Fitting a helical minibinder to a DUF5615 domain

How can a small protein cover an oily surface without mishandling the charges scattered across it? Burying nonpolar side chains is favorable, but taking water away from a charged group has a cost. The site here, on a DUF5615 domain-containing protein from a Candidatus Bathyarchaeota archaeon, presents both kinds of side chain, mostly on helices. The binder has 83 residues and approaches with three helices of its own. Every structure and every effect on binding described here is computed by a predictive model, and none is measured.

Target sequence: MRGTPTILIDAMLSPLLVGCLKALGYEESYHIKDIFSIDVSDDVIKSFIEEHSAIFITKDRKHFNGIRNGYVILLKDGRFEDELREVLRSLTDIGYPPKLDWVKIESYTSSP

Starting binder sequence: MKLKISKKEFKEIKKEAKEVSDLAKKARKNAKDKKTKKAIKVVFALYALAELAEELNNQEDKKLVKRGLKLLEKFKKVLKKLS

Structure prediction before any mutation:
Amino acid sequence: MRGTPTILIDAMLSPLLVGCLKALGYEESYHIKDIFSIDVSDDVIKSFIEEHSAIFITKDRKHFNGIRNGYVILLKDGRFEDELREVLRSLTDIGYPPKLDWVKIESYTSSP
Amino acid sequence: MKLKISKKEFKEIKKEAKEVSDLAKKARKNAKDKKTKKAIKVVFALYALAELAEELNNQEDKKLVKRGLKLLEKFKKVLKKLS
């Protein structure tokens, strides 16, 4: 049984990605600028990932290798839609498929 | 028990989801209220799920897919007011 993962989204990625993940049940999703100053060092980010067993989503192929706890999802450049799809694929592959709260999602519609 | 969705059905679902997603992109600039902004995010999320499900040939519960399509139609009506 798994709880909701902590997801941290790197500064070069859109904060819209956080909102979409929350809509899909990933309630513990954060953009870096929600937690840290814009000039946060990679070492501080690495420590956060390891301390929280977090899933870090980034395009940075160089600076987040060798983490001892947590996970890194590496994205290629692409349209927002492609990035979101690849994040969802990766989360599902590592055991965190989206969990939709249909009642909550349906509450965002107009009355018919 | 899950009922399989054919590849033809997935393509139709993806087409509808993309249409609503394109409307959401257009409407996003005019969205004022929190509920509408969340609806737009849900549309983007549902489109991504539709593409992922087709790509993986995943056999989703047909009942849940019908529920999602119904939501997309409701969101489409809301989003047209903003575009």
């Amino acid at each position: 049984m798994r709880g909701t993962p902590t997801i941290l989204i790197d500064a070069m990625l859109s904060p819209l990605l956080v909102g979409c993940l929350k809509a899909l049940g990933y309630e513990e999703s954060y953009h870096i600028k929600d937690i840290f100053s814009i000039d946060v060092s990679d070492d501080v980010i690495k420590s956060f990932i390891e301390e929280h067993s977090a899933i870090f989503i980034t395009k940075d192929r160089k600076h987040f290798n060798g983490i001892r706890n947590g996970y890194v999802i590496l994205l290629k450049d692409g349209r927002f839609e492609d990035e979101l799809r690849e994040v969802l694929r990766s989360l599902t592959d590592i055991g965190y498929p989206p969990k939709l709260d249909w009642v909550k999602i349906e509450s965002y519609t107009s009355s018919p | 028990m899950k009922l399989k969705i054919s590849k033809k059905e997935f393509k139709e679902i993806k087409k509808e989801a993309k249409e609503v997603s394109d409307l959401a992109k257009k409407a996003r600039k005019n969205a004022k209220d929190k509920k509408t902004k969340k609806a737009i995010k849900v549309v983007f999320a549902l489109y991504a799920l539709a593409e992922l499900a087709e790509e993986l040939n995943n056999q989703e519960d047909k009942k849940l897919v019908k529920r999602g399509l119904k939501l997309l139609e409701k969101f489409k009506k809301v989003l047209k007011k903003l575009s």

All substitutions are in the binder. Each step is made on the best design so far and compared with it, beginning with the starting binder.

Step 1. Q: What does Lys25Asp/Arg28Tyr do in helix 1? A: It is predicted to impair binding severely, and the model finds no reliable placement for the binder. Originally, Lys25 forms a salt bridge with the target's Glu81, and Arg28 rests against its Leu16. Aspartate would face Glu81 with a like charge, a plausible problem, but the tyrosine may also contribute.

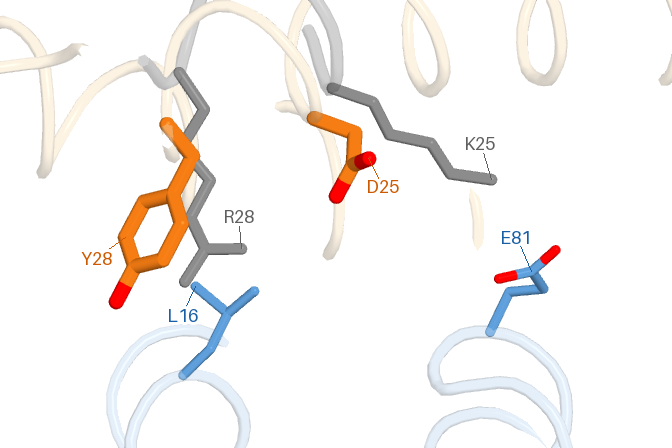
Lys25Asp/Arg28Tyr near target Leu16 and Glu81, with old side chains in gray, new ones in orange and target residues in blue. Dashes in these pictures mark polar contacts in a single prediction; the text goes by what most predictions agree on, which may be fewer bonds.

Step 2. Q: How does Arg28Ile/Leu49Trp fare? A: Predicted binding falls sharply, and the docking becomes uncertain. Besides changing the neighbor of target Leu16, this pair replaces a helix 2 leucine that nestles against target Leu24 and Leu100. Tryptophan may be too bulky there, though its effect cannot be separated from that of isoleucine.

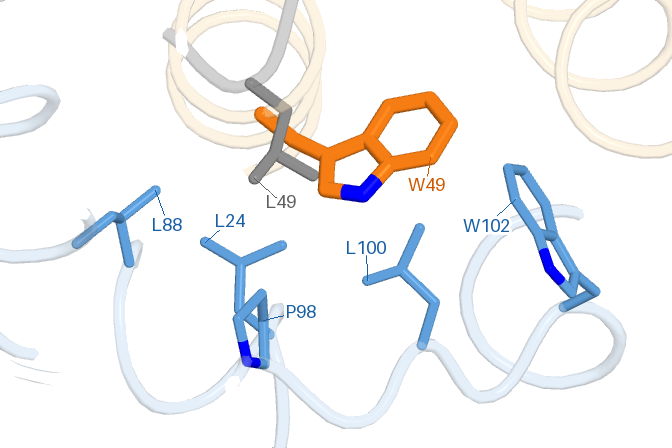
Leu49Trp beside target Leu24, Leu88, Pro98, Leu100 and Trp102.

Step 3. Q: What follows from reversing a charge in helix 2 with Glu55Arg? A: The reversal is predicted to impair binding greatly, leaving no trustworthy complex. Glu55 makes a salt bridge with target Arg89. An arginine would presumably turn that attraction into repulsion.

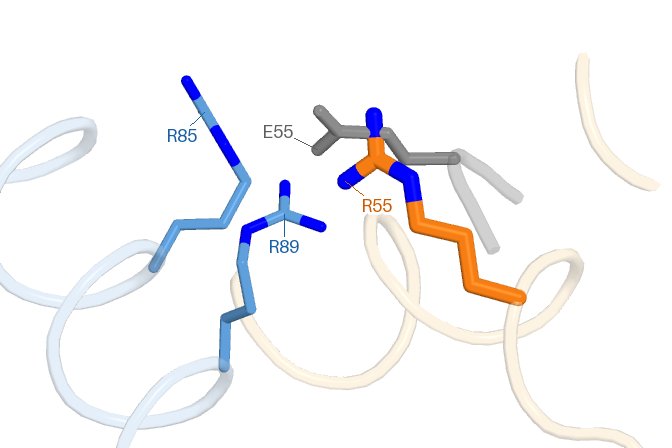
Glu55Arg, laid onto the earlier design's pose, with target Arg85 and Arg89.

Step 4. Q: And an uncharged side chain, Glu55Val? A: This too is predicted to impair binding heavily, with no dependable arrangement of the two proteins. Valine cannot repel target Arg89, so the loss of the salt bridge probably matters in itself. Its branched side chain also suits a helix poorly.

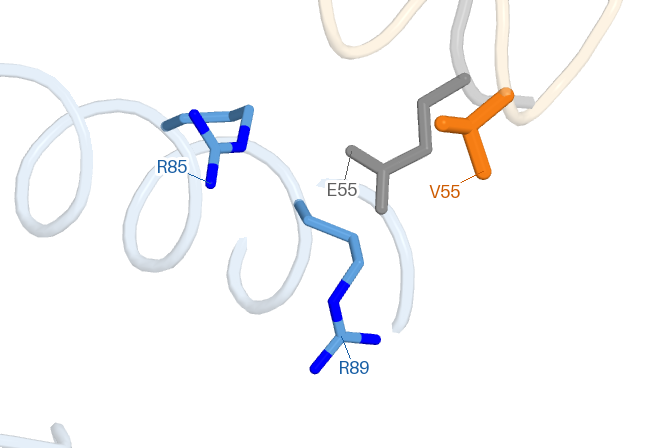
Glu55Val with target Arg85 and Arg89.

Step 5. Q: What comes of Lys74Tyr in helix 3? A: The model predicts much weaker binding and cannot settle on a position for the binder. Lys74 lies against target Thr109. A stiff ring might fit less easily than a flexible chain, but that one contact does not explain so large an effect.

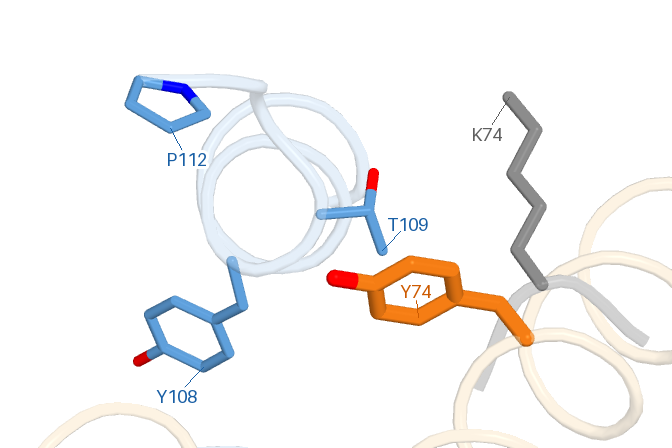
Lys74Tyr near target Tyr108, Thr109 and Pro112.

Step 6. Q: How does helix 2 respond to Phe44Lys/Leu49Phe? A: The pair is predicted to impair binding drastically, and no convincing complex emerges. Phe44 covers target Leu16 and Cys20, a nonpolar patch where lysine would introduce a charge. Phenylalanine at 49 may also crowd target Leu24 and Leu100. Either could be responsible, so the starting binder remains the best design so far.

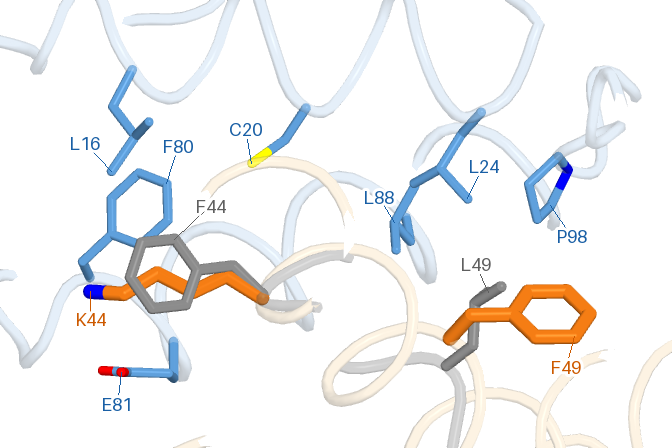
Phe44Lys/Leu49Phe among target Leu16, Cys20, Leu24, Phe80, Glu81, Leu88 and Pro98.

Step 7. Q: What about Ala39Gly/Leu64Gln, spanning helices 2 and 3? A: It is predicted to improve binding, and both substitutions are carried forward. Where Leu64 simply packs against target Trp102, glutamine makes a hydrogen bond to it. Ala39 grazes target Tyr108, and glycine grazes both Tyr108 and Thr109. Meanwhile, binder Val42 and Phe75 lose their packing on Tyr108, and Lys74 loses its packing on Thr109. The hydrogen bond may help, but neither substitution can be credited alone.

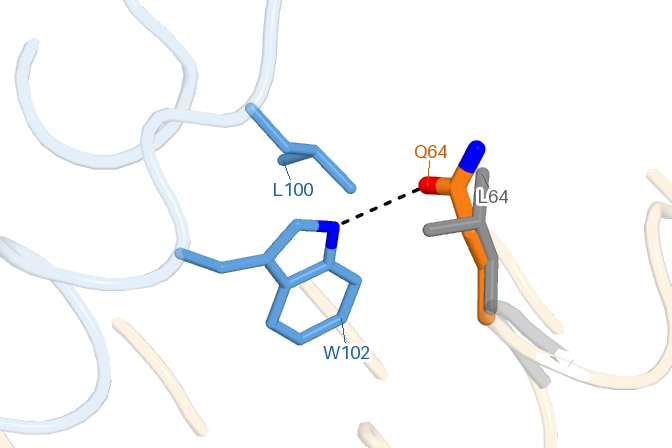
Leu64Gln beside target Leu100 and Trp102.

Step 8. Q: What is the effect of Lys35Ile/Arg67Phe? A: A large loss of binding is predicted, with the binder's placement left in doubt. Lys35 leans on target Tyr108, while Arg67 lies against Trp102 and forms a salt bridge with Glu106. Phenylalanine cannot supply that charge pairing, and isoleucine lacks lysine's reach. Either may matter.

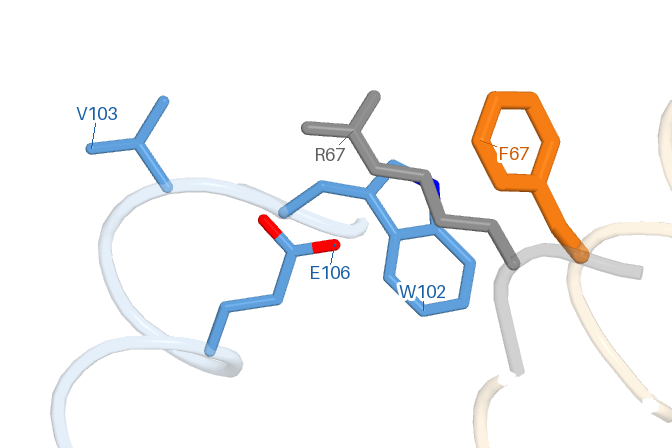
Arg67Phe, laid onto the earlier design's pose, with target Trp102, Val103 and Glu106.

Step 9. Q: Where does Phe75Ser in helix 3 lead? A: It is predicted to impair binding severely, and no credible docking remains. Phe75 packs against target Thr109. Small, polar serine probably cannot fill that space, and it may also weaken packing between the binder's own helices.

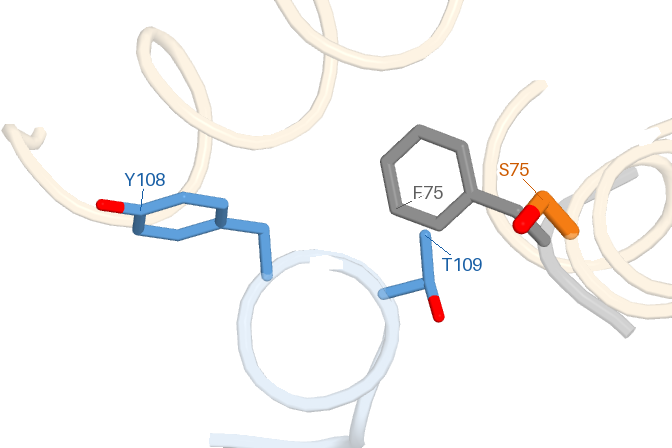
Phe75Ser near target Tyr108 and Thr109.

Step 10. Q: What happens with Leu52Ala in helix 2? A: Binding is predicted to be far weaker. Leu52 fits against target Leu88 and alongside Arg85 and Arg89, whose long stems offer nonpolar surface. Alanine only brushes the arginines and misses Leu88. Binder Leu49 also loses target Leu24, although Val42 regains Tyr108. The likely cause is a gap left in the hydrophobic packing.

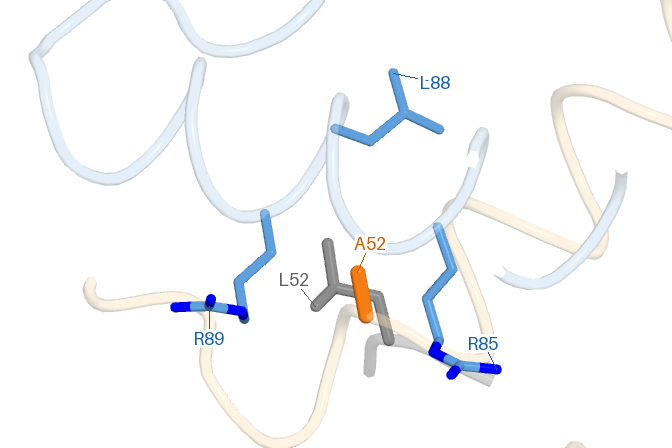
Leu52Ala with target Arg85, Leu88 and Arg89.

Step 11. Q: What does the charge reversal Lys41Glu bring to helix 2? A: It is predicted to improve binding and joins the best design so far. Glutamate lies against the same target residues as lysine: Leu16, Gly19 and Cys20. Binder Ala45 gains contact with Cys20. No new salt bridge to the target appears, so the contacts explain little. An acid may ease charge repulsion within this lysine-rich binder.

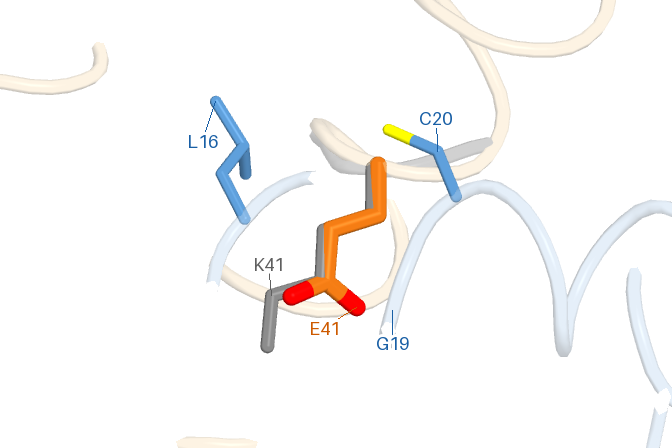
Lys41Glu against target Leu16, Gly19 and Cys20.

Step 12. Q: How does Gln64Ser in helix 3 compare? A: Predicted binding is essentially unchanged, and glutamine stays. Both side chains pack against target Trp102, while binder Glu51 loses its packing on Arg85. Glutamine's hydrogen bond is not evident in this comparison, which suggests that neither that bond nor the longer side chain is essential.

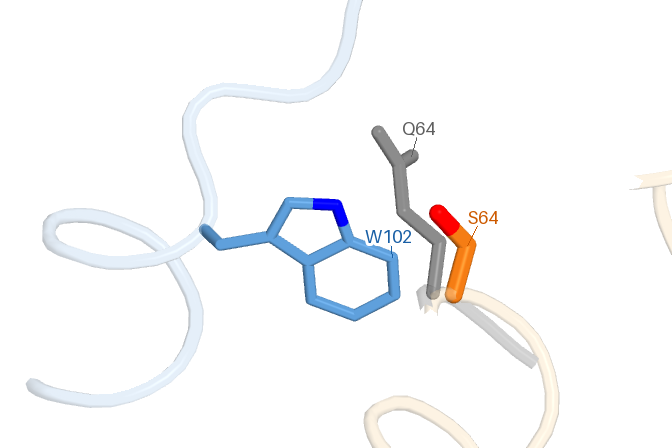
Gln64Ser beside target Trp102.

Step 13. Q: What results from Gly39Val/Arg67His? A: The combination is predicted to impair binding. Histidine gives up arginine's packing on target Trp102 and its salt bridge with Glu106, which it only skims. Valine at 39 merely grazes target Tyr108. Binder Leu71 loses Ile105 and Thr109, while Phe44, Leu46 and Leu52 gain contacts with Phe80, Trp102 and Arg85, respectively. Losing the arginine is a plausible cause, but valine's share is unknown.

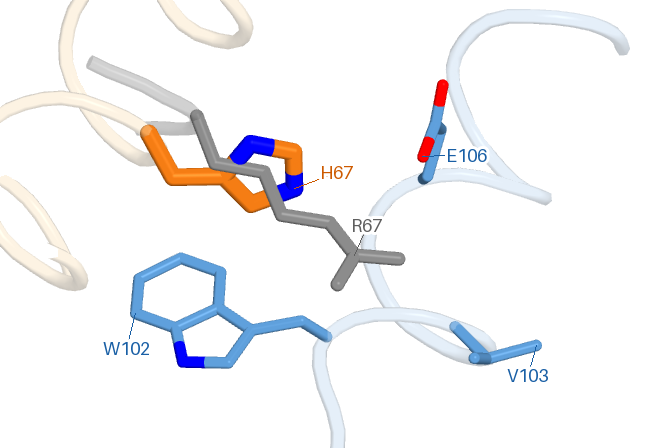
Arg67His with target Trp102, Val103 and Glu106.

Step 14. Q: How does Ala45Leu/Glu55His turn out in helix 2? A: It is predicted to impair binding greatly, and the model offers no secure placement. Ala45 sits close against target Cys20 and Leu24, where leucine may not fit. Histidine also removes the acid that pairs with target Arg89. Given steps 3 and 4, that could be enough, so the room available at 45 remains uncertain.

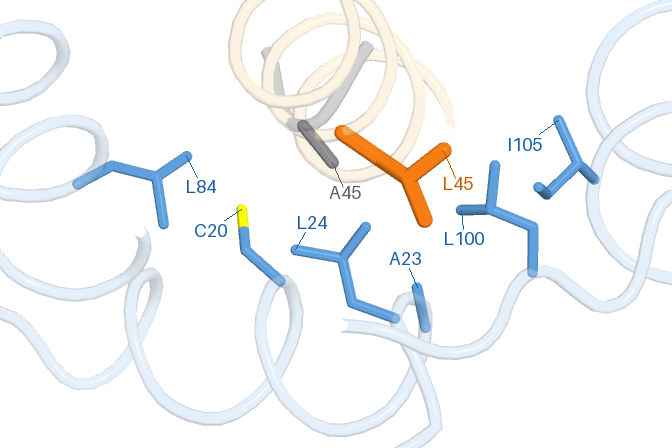
Ala45Leu among target Cys20, Ala23, Leu24, Leu84, Leu100 and Ile105.

Step 15. Q: What does Glu55Leu do on its own? A: The prediction is impaired binding, though the loss is smaller than in the earlier steps at this position. The salt bridge to target Arg89 disappears, and leucine finds no lasting contact. Elsewhere, binder Lys35 gains target Ser110. Since leucine suits helices well, the loss probably reflects the missing charge.

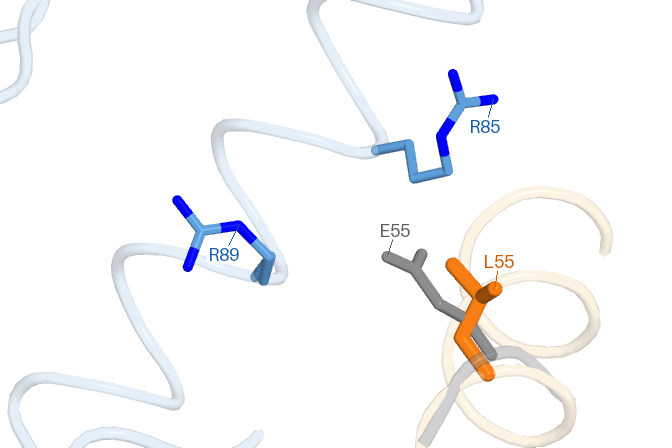
Glu55Leu with target Arg85 and Arg89.

Step 16. Q: What is the outcome of Lys62Met in helix 3? A: It is predicted to improve binding, and methionine is kept. Neither side chain makes sustained contact with the target, so the effect appears indirect. Binder Lys35 gains a hydrogen bond to target Ser110, and Leu72 meets Thr109. Leu71 exchanges Ile105 and Thr109 for Trp102, and Arg67 loses its packing on Glu106. Methionine may alter how helix 3 settles, but the contacts do not establish the cause.

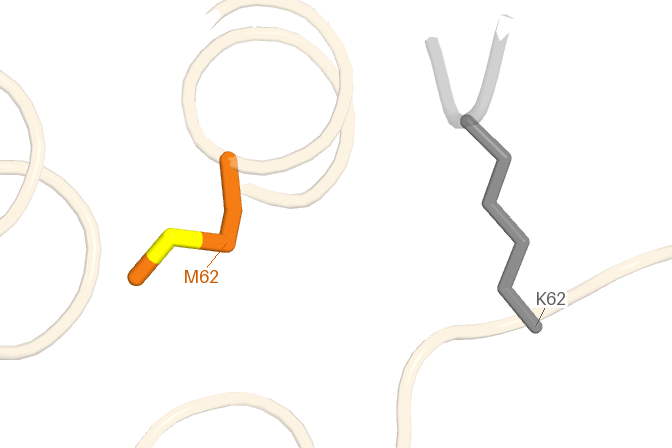
Lys62Met, with the old binder laid onto the new pose and no target residue close enough to be drawn.

Step 17. Q: How do two charge-preserving substitutions, Glu41Asp/Lys74Arg, perform? A: They leave predicted binding about level and are not adopted. The shorter aspartate keeps target Gly19 and Cys20 but no longer reaches Leu16. Arginine, like lysine, only brushes target Ser111, and binder Val42 loses Thr109. Exact length seems unimportant at these positions, unless the two effects cancel.

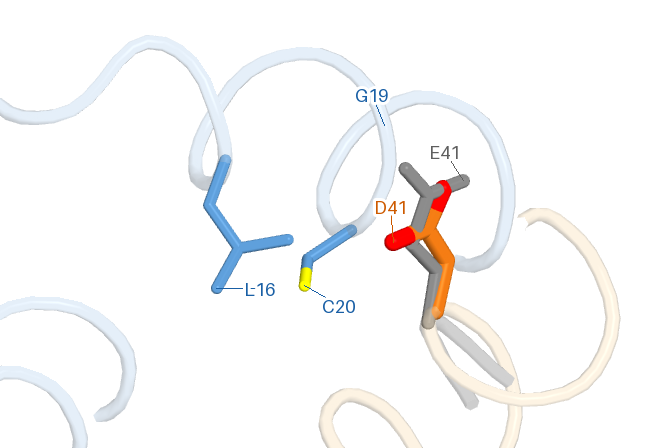
Glu41Asp near target Leu16, Gly19 and Cys20.

Step 18. Q: What about Arg28Lys/Gly39Ala? A: The pair is predicted to make little difference, so the best design so far stands. Lysine rests on target Leu16 as arginine does, alanine packs on Tyr108 more fully than glycine, and binder Gln64 again hydrogen bonds to Trp102. However, binder Val42 and Phe75 lose Thr109, and Leu71 loses Glu106. These gains and losses may balance, and glycine does not seem indispensable.

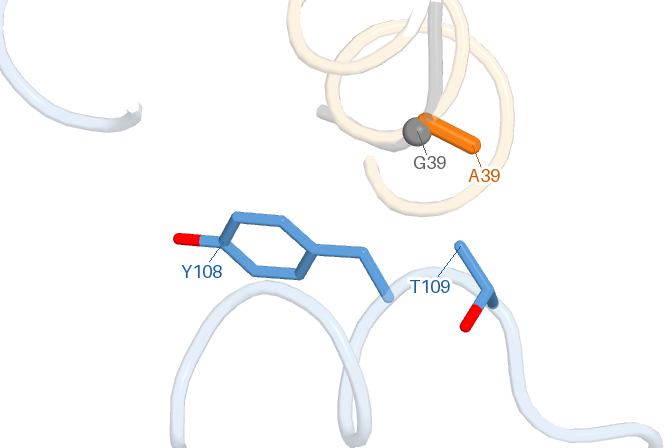
Gly39Ala near target Tyr108 and Thr109.

Step 19. Q: What does adding a hydroxyl with Phe44Tyr do in helix 2? A: Binding is predicted to stay much the same, and phenylalanine is retained. Tyrosine still covers target Leu16 and Cys20 and also reaches Phe80, while binder Leu71 loses Glu106. The shared aromatic ring apparently does the useful work.

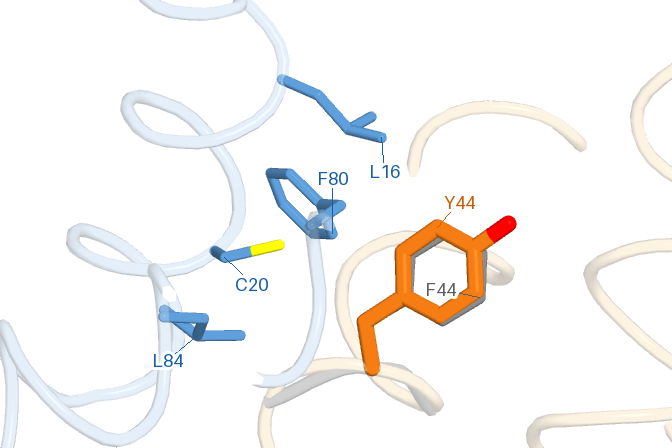
Phe44Tyr among target Leu16, Cys20, Phe80 and Leu84.

The best design overall comes from step 16 and carries Ala39Gly/Lys41Glu/Lys62Met/Leu64Gln. It is predicted to bind far better than the starting binder, with a confidently modelled interface.

Final binder sequence: MKLKISKKEFKEIKKEAKEVSDLAKKARKNAKDKKTKKGIEVVFALYALAELAEELNNQEDMKQVKRGLKLLEKFKKVLKKLS

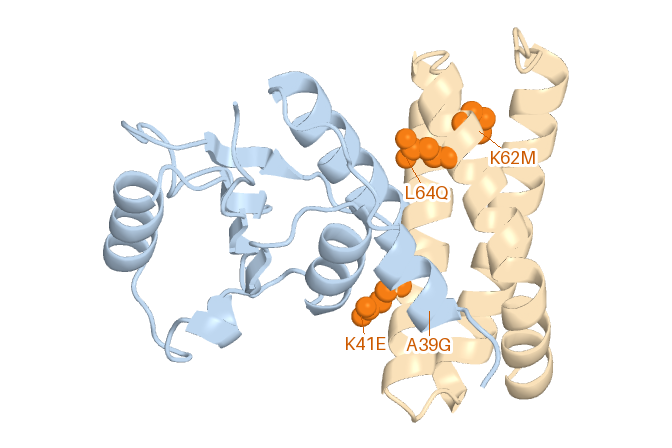
The whole final complex, with the target in pale blue, the binder in pale orange and side chains that differ from the start as orange spheres.

What, then, does this target want? The predictions favor a nonpolar face along binder helix 2. It places an aromatic ring at 44 over target Leu16 and Cys20, Ala45 against Leu24, Ala48 against Leu84, Leu46 and Leu49 against Leu100, and Leu52 against Leu88. On helix 3, Arg67 and Leu71 cover target Trp102, while Leu72 and Phe75 meet Thr109.

Around that face, the predictions favor complementary charges, most clearly binder Glu55 opposite target Arg89. Binder Glu51 also pairs with Arg85, and Lys25 with Glu81, despite the like charge of nearby target Arg79. An acid at binder position 41 and methionine at 62 are favored for less evident reasons, and 64 accepts either glutamine or serine.

The predictions argue against removing the acid at 55, shrinking Leu52 or Phe75, and putting tyrosine at 74. Larger side chains at 45 and 49, an acid at 25, lysine at 44 and replacement of Arg67 also look risky, though each appears only alongside a second substitution.